Scientist: The target is an endonuclease from Thermoplasmata, possibly one domain of it, and the binder is a nanobody. The site is chemically mixed: basic Arg18, Arg28 and Lys107 lie near acidic Asp24 and Asp94, with greasy Phe27, Met95, Val96 and Pro97 among them. A binder has to match the charges and still cover the nonpolar surface. Both chains are numbered sequentially.

Target sequence: MKGTYILLMFLNLDKSIRIGKLGDMQFRNGWYVYIGSALNSLEGRIKRHLRSEKNHHWHIDFFSDHAKIKNVFFKEGTVKEECNVAHSFLESFDMVPNFGCSDCSCKSHLYVGEKTSFESIIENLQFEEFLQ
Starting nanobody: QVQLVESGGGLVQPRGSLRLSCAASGFAISTAVMSWYRQAPGKEREMVSTISRSGAVINYSDSVKGRFTISRDNAKNTVYLHMNSLKPEDTAVYYCNADDYKGEPWGQGTQVTVSS

In silico complex, binder last:
Amino acid sequence: MKGTYILLMFLNLDKSIRIGKLGDMQFRNGWYVYIGSALNSLEGRIKRHLRSEKNHHWHIDFFSDHAKIKNVFFKEGTVKEECNVAHSFLESFDMVPNFGCSDCSCKSHLYVGEKTSFESIIENLQFEEFLQ
Amino acid sequence: QVQLVESGGGLVQPRGSLRLSCAASGFAISTAVMSWYRQAPGKEREMVSTISRSGAVINYSDSVKGRFTISRDNAKNTVYLHMNSLKPEDTAVYYCNADDYKGEPWGQGTQVTVSS
């Protein structure tokens, strides 16, 4: 199953985190949303993010060492949906510049904001919760 | 009309300090990711520091980390770069940049020269 997923995450303390080649980034405590896609298996990709031990391949792998995944959402879909979803968040929330953008033209795939505001946009975009 | 104006550059001794300011007009910096870049003669423009719209996320290049501090004052529509422990390698024109996904204005730059 292909499509787009959203990780709703919480960082409980201000933290300096080395994010691959982006370097050391300083993050304020609070709620974050990561937007990603899977070309082969949404379930497989989501389960990889939920594992406590993994090789650090993507920017999100470094961030998720420190921020806890609270909820996961998904939507089956095709071409360009990941960037369209990311653009919806860009309009309303603060972005982590250049995060997760090595393979696309989006400004960012990680956003910071209020939990209830994130939940509202996720529902409006008709994402389903991934139940563990 | 959208404008960014940098100020506070000058000539300084090694290990000295400067504060750069970037005053914005024609838009509110609260809508933008604000950045400082620099360009030394014969080199490409490089990122120095970036601060997100709310200030929730800050990045520094490895060459300035621990010495420079970016901050924003949305009420004054101004972003700052506090530069400490300056080195001759910090000699460059420093540029302010804003990115609000609608446009990416640049300032004209301010010269910082650290004597060798």

Colleague: One caution: the structures and the outcomes are both computed, and no experiment stands behind either.

Scientist: Start with S54T, in the nanobody's CDR2. Does this mutation damage binding to the target?

Colleague: It doesn't; predicted binding improves, and the variant becomes the parent. Ser54 hydrogen-bonds to the target's Asp94 through both its backbone and its side chain. Thr54 keeps both bonds and also rests against Asp94. The extra methyl group probably supplies that added contact.

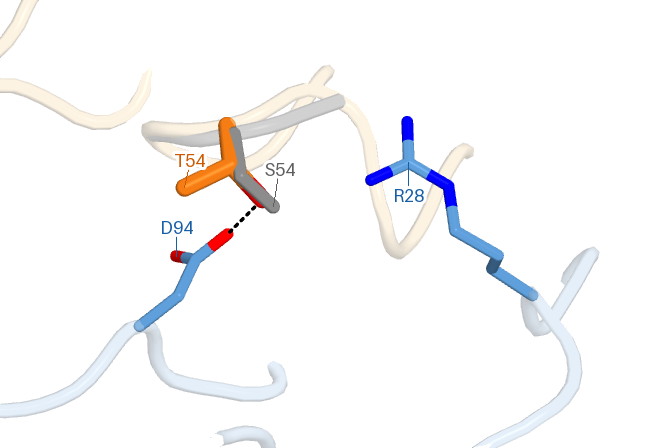
Close-up of S54T, with the old side chain in gray, the new one in orange and the target's Arg28 and Asp94 in blue. Only one of the repeated predictions is pictured each time, with dashes for its possible hydrogen bonds; the discussion ignores those that don't recur across predictions.

Scientist: Next is T54S/D99E/E104D, which returns position 54 to serine and changes two acids in CDR3. Would this variant be preferred over the parent?

Colleague: No, the parent is predicted to bind better, so it stays. Ser54 keeps its contacts with Asp94. In the parent, Asp99 and Glu104 both form salt bridges with the target's Lys107. Glu99 only grazes Lys107 and Asn98, and Asp104 has no lasting contact. The binder's Asp100 gains contact with Met95 and Lys107, while its Tyr101 loses Leu90. Losing Asp99's charge pairing is a plausible cost, but three mutations came together and the blame can't be divided.

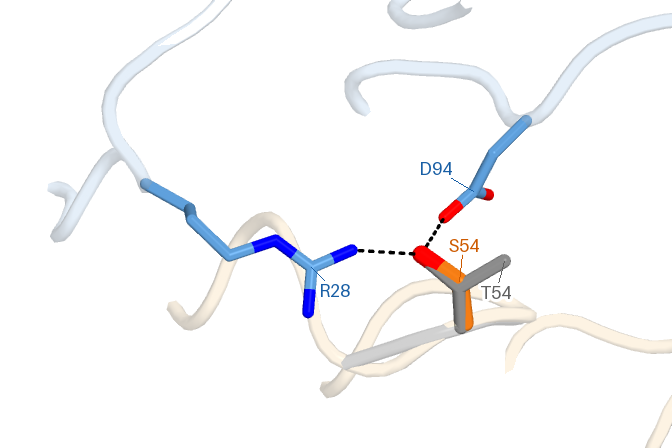
Close-up of T54S, with the target's Arg28 and Asp94.

Scientist: N59L, at the end of CDR2: is it expected to enhance affinity or reduce it?

Colleague: Expected to enhance it, and Leu59 joins the parent. Asn59 hydrogen-bonds to the backbone of the target's Leu22 and lies against Met25. Leu59 gives up that bond and touches Leu22, Asp24 and Met25 only lightly. The contacts alone don't explain a gain. Perhaps a nonpolar side chain simply suits the neighbourhood of Leu22 and Met25 better.

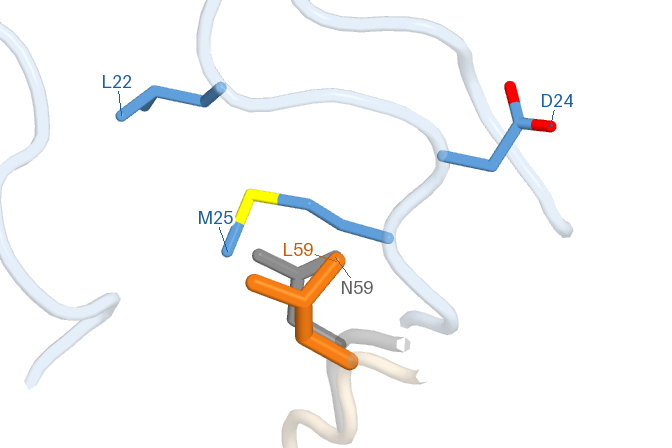
Close-up of N59L, with the target's Leu22, Asp24 and Met25.

Scientist: D100T, in CDR3. Up, down or flat?

Colleague: Flat, by prediction, and the parent stays. Asp100 only skims the target's Lys107, and Thr100 does the same. Elsewhere, the binder's Lys65 gains contact with Asp24. The side chain at 100 seems too loosely engaged for its charge to matter much.

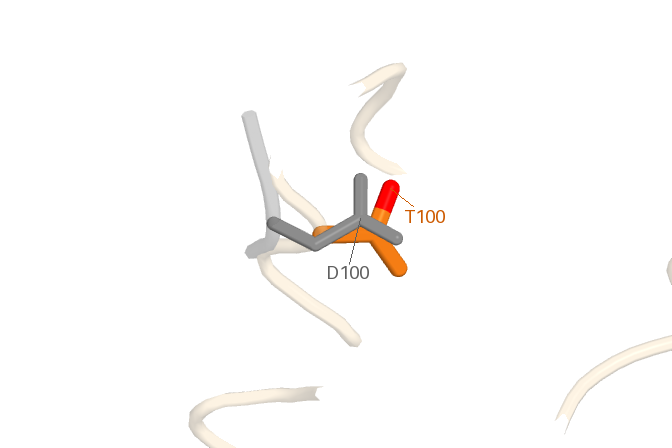
Close-up of D100T, where no target residue is close enough to be drawn.

Scientist: Could you say whether L59F is a favourable change for binding?

Colleague: Neutral, according to the predictions, so Leu59 remains in the parent. Leu59 lightly touches the target's Leu22, Asp24 and Met25; Phe59 touches the same three and adds Gly23. Both side chains are nonpolar, and the larger aromatic ring appears to find no firmer hold.

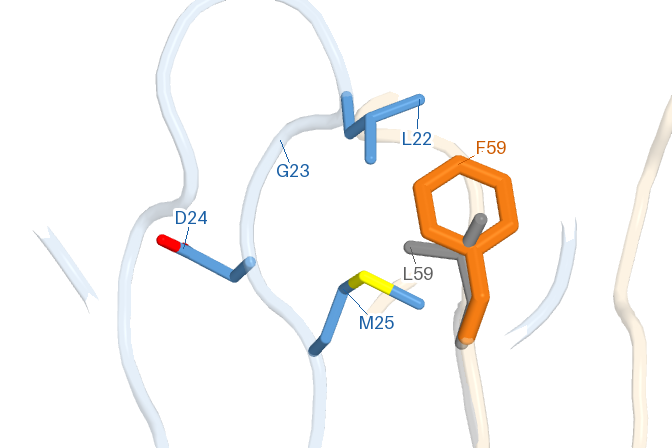
Close-up of L59F, with the target's Leu22, Gly23, Asp24 and Met25.

Scientist: Y101L swaps an aromatic residue in CDR3 for a smaller aliphatic one. Does it damage binding?

Colleague: It doesn't; predicted binding is stable, and the parent is unchanged. Tyr101 has no lasting contact with the target in the parent, whereas Leu101 settles against Leu90 and Glu91. Why that new contact brings no predicted gain isn't clear from the structure.

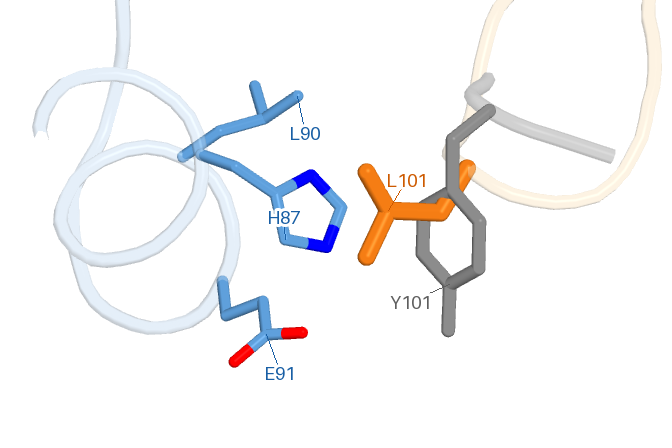
Close-up of Y101L, with the target's His87, Leu90 and Glu91.

Scientist: Now CDR1, with V33T. Would that variant be preferred over the parent?

Colleague: No; neither is predicted to bind better, and the parent keeps Val33. Val33 sits against the target's Met95 and Pro97, and Thr33 touches both more lightly. The binder's Asp99 gains contact with Lys107. Threonine is close to valine in size, which may be why the added polarity is tolerated.

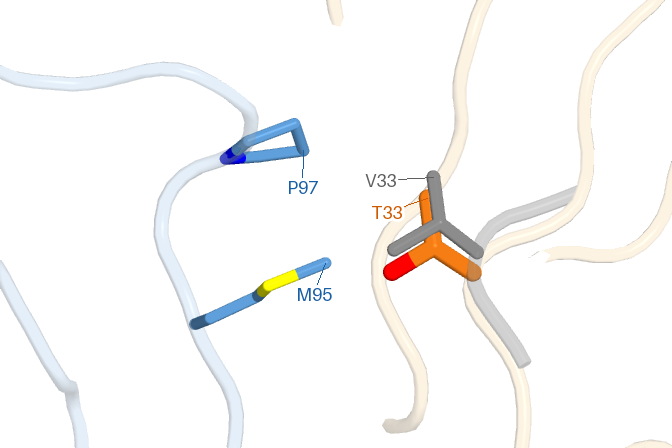
Close-up of V33T, with the target's Met95 and Pro97.

Scientist: A28T/D100T/E104S changes one residue in CDR1 and two in CDR3. Is it expected to be affinity-enhancing or affinity-reducing?

Colleague: Expected to be neither, so the parent stands. The binder's residue 28 has no lasting target contact as alanine or as threonine, and residue 100 still only skims Lys107. Ser104 loses Glu104's salt bridge with Lys107. That pairing looks expendable in this combination, perhaps because Asp99 also pairs with Lys107.

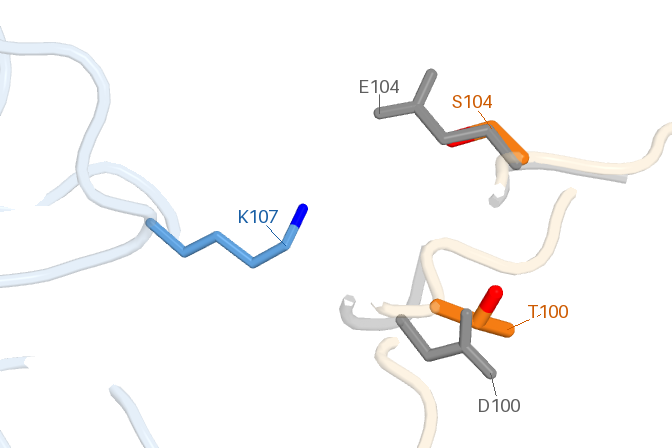
Close-up of D100T/E104S, with the target's Lys107.

Scientist: Back to CDR1 for V33Y. Up, down or flat?

Colleague: Down, and by a large margin in the predictions; Val33 stays in the parent. Tyr33 hydrogen-bonds to the target's Asp94 and to the backbone of Met95, and still lies against Met95, but it loses Pro97. Around it, the binder's Arg53 trades its packing against Asp94 for a salt bridge, Val57 loses Phe27, and Glu104 loses its salt bridge with Lys107. Lys65 gains contact with Asp24, and Tyr101 with Lys107. The likely trouble is bulk, since the similarly sized threonine was tolerated here.

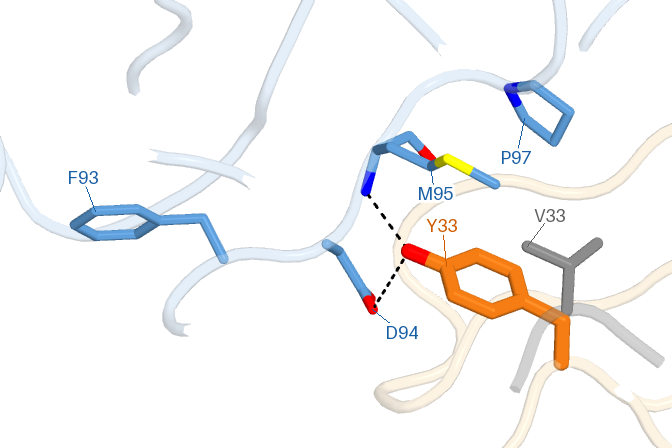
Close-up of V33Y, with the target's Phe93, Asp94, Met95 and Pro97.

Scientist: A56D puts an acid in CDR2, not far from the target's Arg28. Is it a favourable change?

Colleague: No, strongly unfavourable by prediction, and the parent keeps Ala56. Ala56 pairs backbone to backbone with the target's Arg28 and rests against Arg28 and Val112. Asp56 keeps all of that and adds a salt bridge with Arg28, but it also brings a negative charge near Asp94. One inference is that there is little room here for anything larger than alanine.

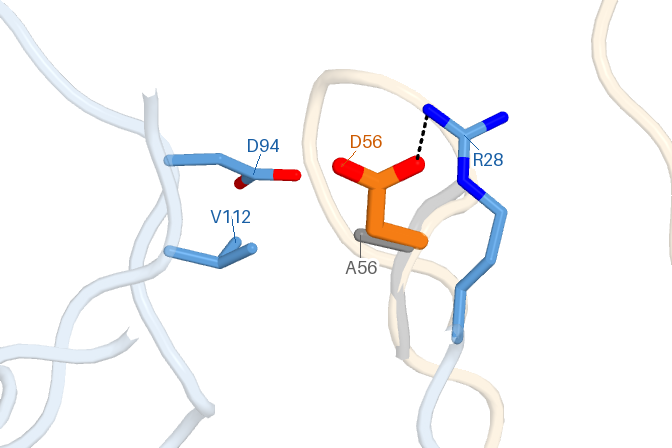
Close-up of A56D, with the target's Arg28, Asp94 and Val112.

Scientist: R53N, also in CDR2, replaces a long charged side chain with a short neutral one. Does it damage binding?

Colleague: It does; predicted binding suffers badly, and Arg53 stays in the parent. The arginine side chain hydrogen-bonds to the backbone of the target's Leu90 and Phe93. Asn53 loses both bonds, keeping only the backbone bond to Asp94 and some contact with that residue. The shorter side chain probably can't reach as far.

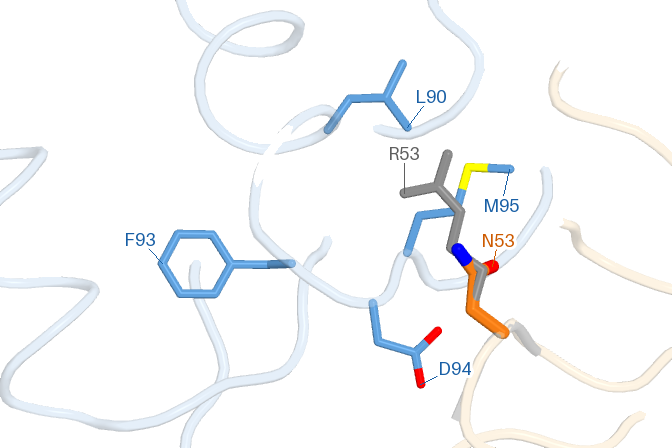
Close-up of R53N, with the target's Leu90, Phe93, Asp94 and Met95.

Scientist: V57A trims a nonpolar side chain in CDR2. Would the variant be preferred over the parent?

Colleague: No; the two are predicted to bind about equally, and the parent stays. Val57 covers the target's Phe27, Val96 and Pro97, while Ala57 keeps only Val96. The binder's Leu59 gains contact with Gly23. The lost contacts would suggest a penalty, and the structure doesn't clearly show why none is predicted.

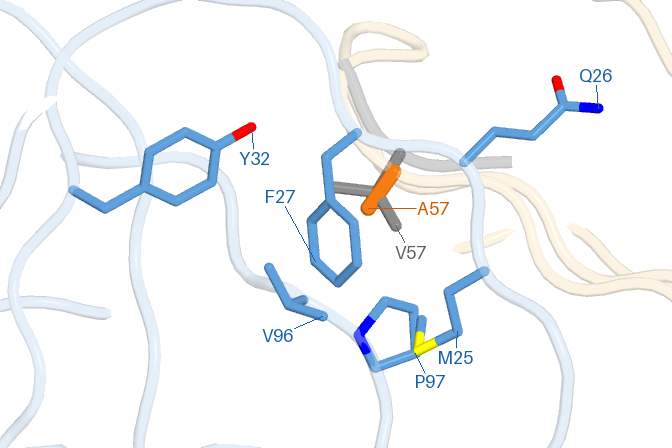
Close-up of V57A, with the target's Met25, Gln26, Phe27, Tyr32, Val96 and Pro97.

Scientist: And V57Y, at the same position: affinity-enhancing or affinity-reducing?

Colleague: Expected to be strongly reducing, so the parent keeps Val57. Tyr57 holds on to the target's Phe27 and Val96, reaches Val112 and hydrogen-bonds to Tyr32. But the modelled binder shifts on the target. Its Val33 loses Pro97, and its Arg53 loses both the bond to Phe93's backbone and its packing against Asp94. Leu59 picks up Leu22 and Asn98, and Asp99 gains contact with Lys107. The tyrosine's bulk is the likely cause of the shift.

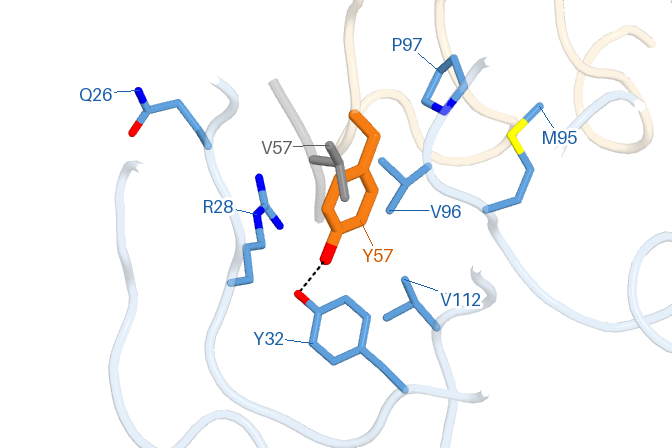
Close-up of V57Y, with the target's Gln26, Arg28, Tyr32, Met95, Val96, Pro97 and Val112.

Scientist: D100T/Y101L/E104S changes three CDR3 residues together. Up, down or flat?

Colleague: Up, by prediction, and all three mutations enter the parent. Thr100 still only skims the target's Lys107, Leu101 rests against Leu90, and Ser104 gives up Glu104's salt bridge with Lys107. D100T and Y101L were each flat alone, and E104S hasn't been tried alone. The gain therefore belongs to the combination, and the contacts don't explain it.

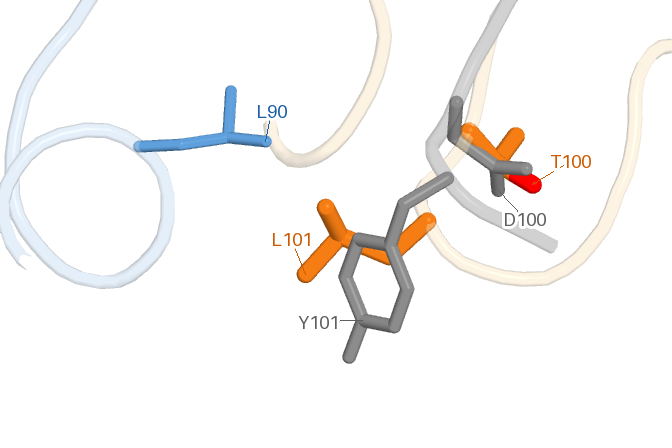
Close-up of Y101L/D100T, with the target's Leu90.

Scientist: A56T returns to CDR2 with a modest, uncharged side chain. Is it favourable?

Colleague: No, strongly unfavourable by prediction, and Ala56 stays. Thr56 keeps the backbone pairing with the target's Arg28 and the contacts with Arg28 and Val112. The visible loss is at the binder's Arg53, which no longer lies against Asp94. Threonine and aspartate are both larger than alanine, so limited space could account for both results.

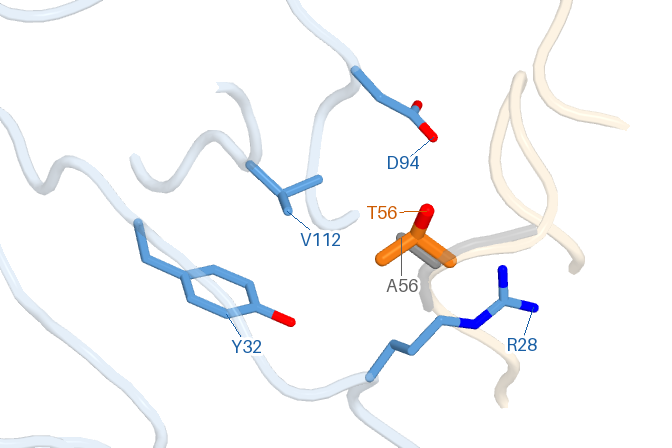
Close-up of A56T, with the target's Arg28, Tyr32, Asp94 and Val112.

Scientist: Which sequence stands as the best, then?

Colleague: The parent carrying S54T/N59L/D100T/Y101L/E104S, which is predicted to bind far better than the starting nanobody.

Best design: QVQLVESGGGLVQPRGSLRLSCAASGFAISTAVMSWYRQAPGKEREMVSTISRTGAVILYSDSVKGRFTISRDNAKNTVYLHMNSLKPEDTAVYYCNADTLKGSPWGQGTQVTVSS

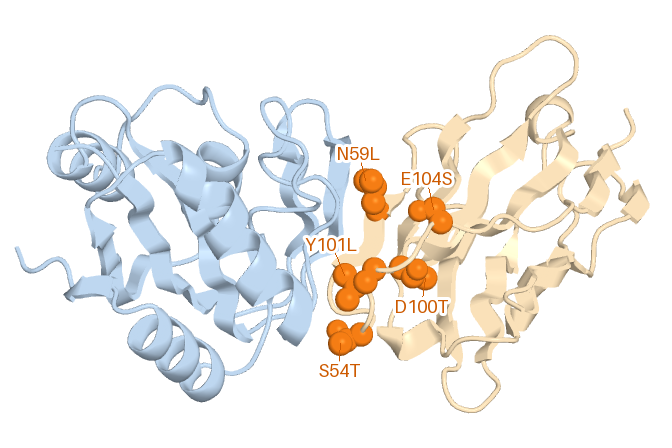
The whole final complex, with the target in pale blue, the binder in pale orange and the side chains that differ from the start as orange spheres.

Scientist: What does this target want from a binder?

Colleague: The predictions favor a CDR2 that fits closely. Position 53 needs arginine's reach to the backbone of Leu90 and Phe93. Position 54 favors threonine over serine beside Asp94. Position 56 should stay alanine, as both larger replacements are predicted to be far worse. Position 57 accepts valine or alanine but not tyrosine, and position 59 favors leucine over asparagine, with phenylalanine about equal.

Scientist: And outside CDR2?

Colleague: At 33 in CDR1, valine or threonine serves, but tyrosine doesn't. In CDR3, Asp99's pairing with Lys107 looks worth keeping, though its replacement was only tried alongside others. Glu104's pairing seems dispensable, again judging only from combinations. Leucine at 101 is favored together with Thr100 and Ser104, not by itself. Asp62 opposite Arg18 and Lys65 opposite Asp24 match charges sensibly, but neither was varied.

Above all, avoid bulk at 33, 56 and 57. V33Y, A56D and V57Y each add a polar or charged contact with the target, and each is still predicted to be far worse. Here, an added bond doesn't make up for a disturbed fit.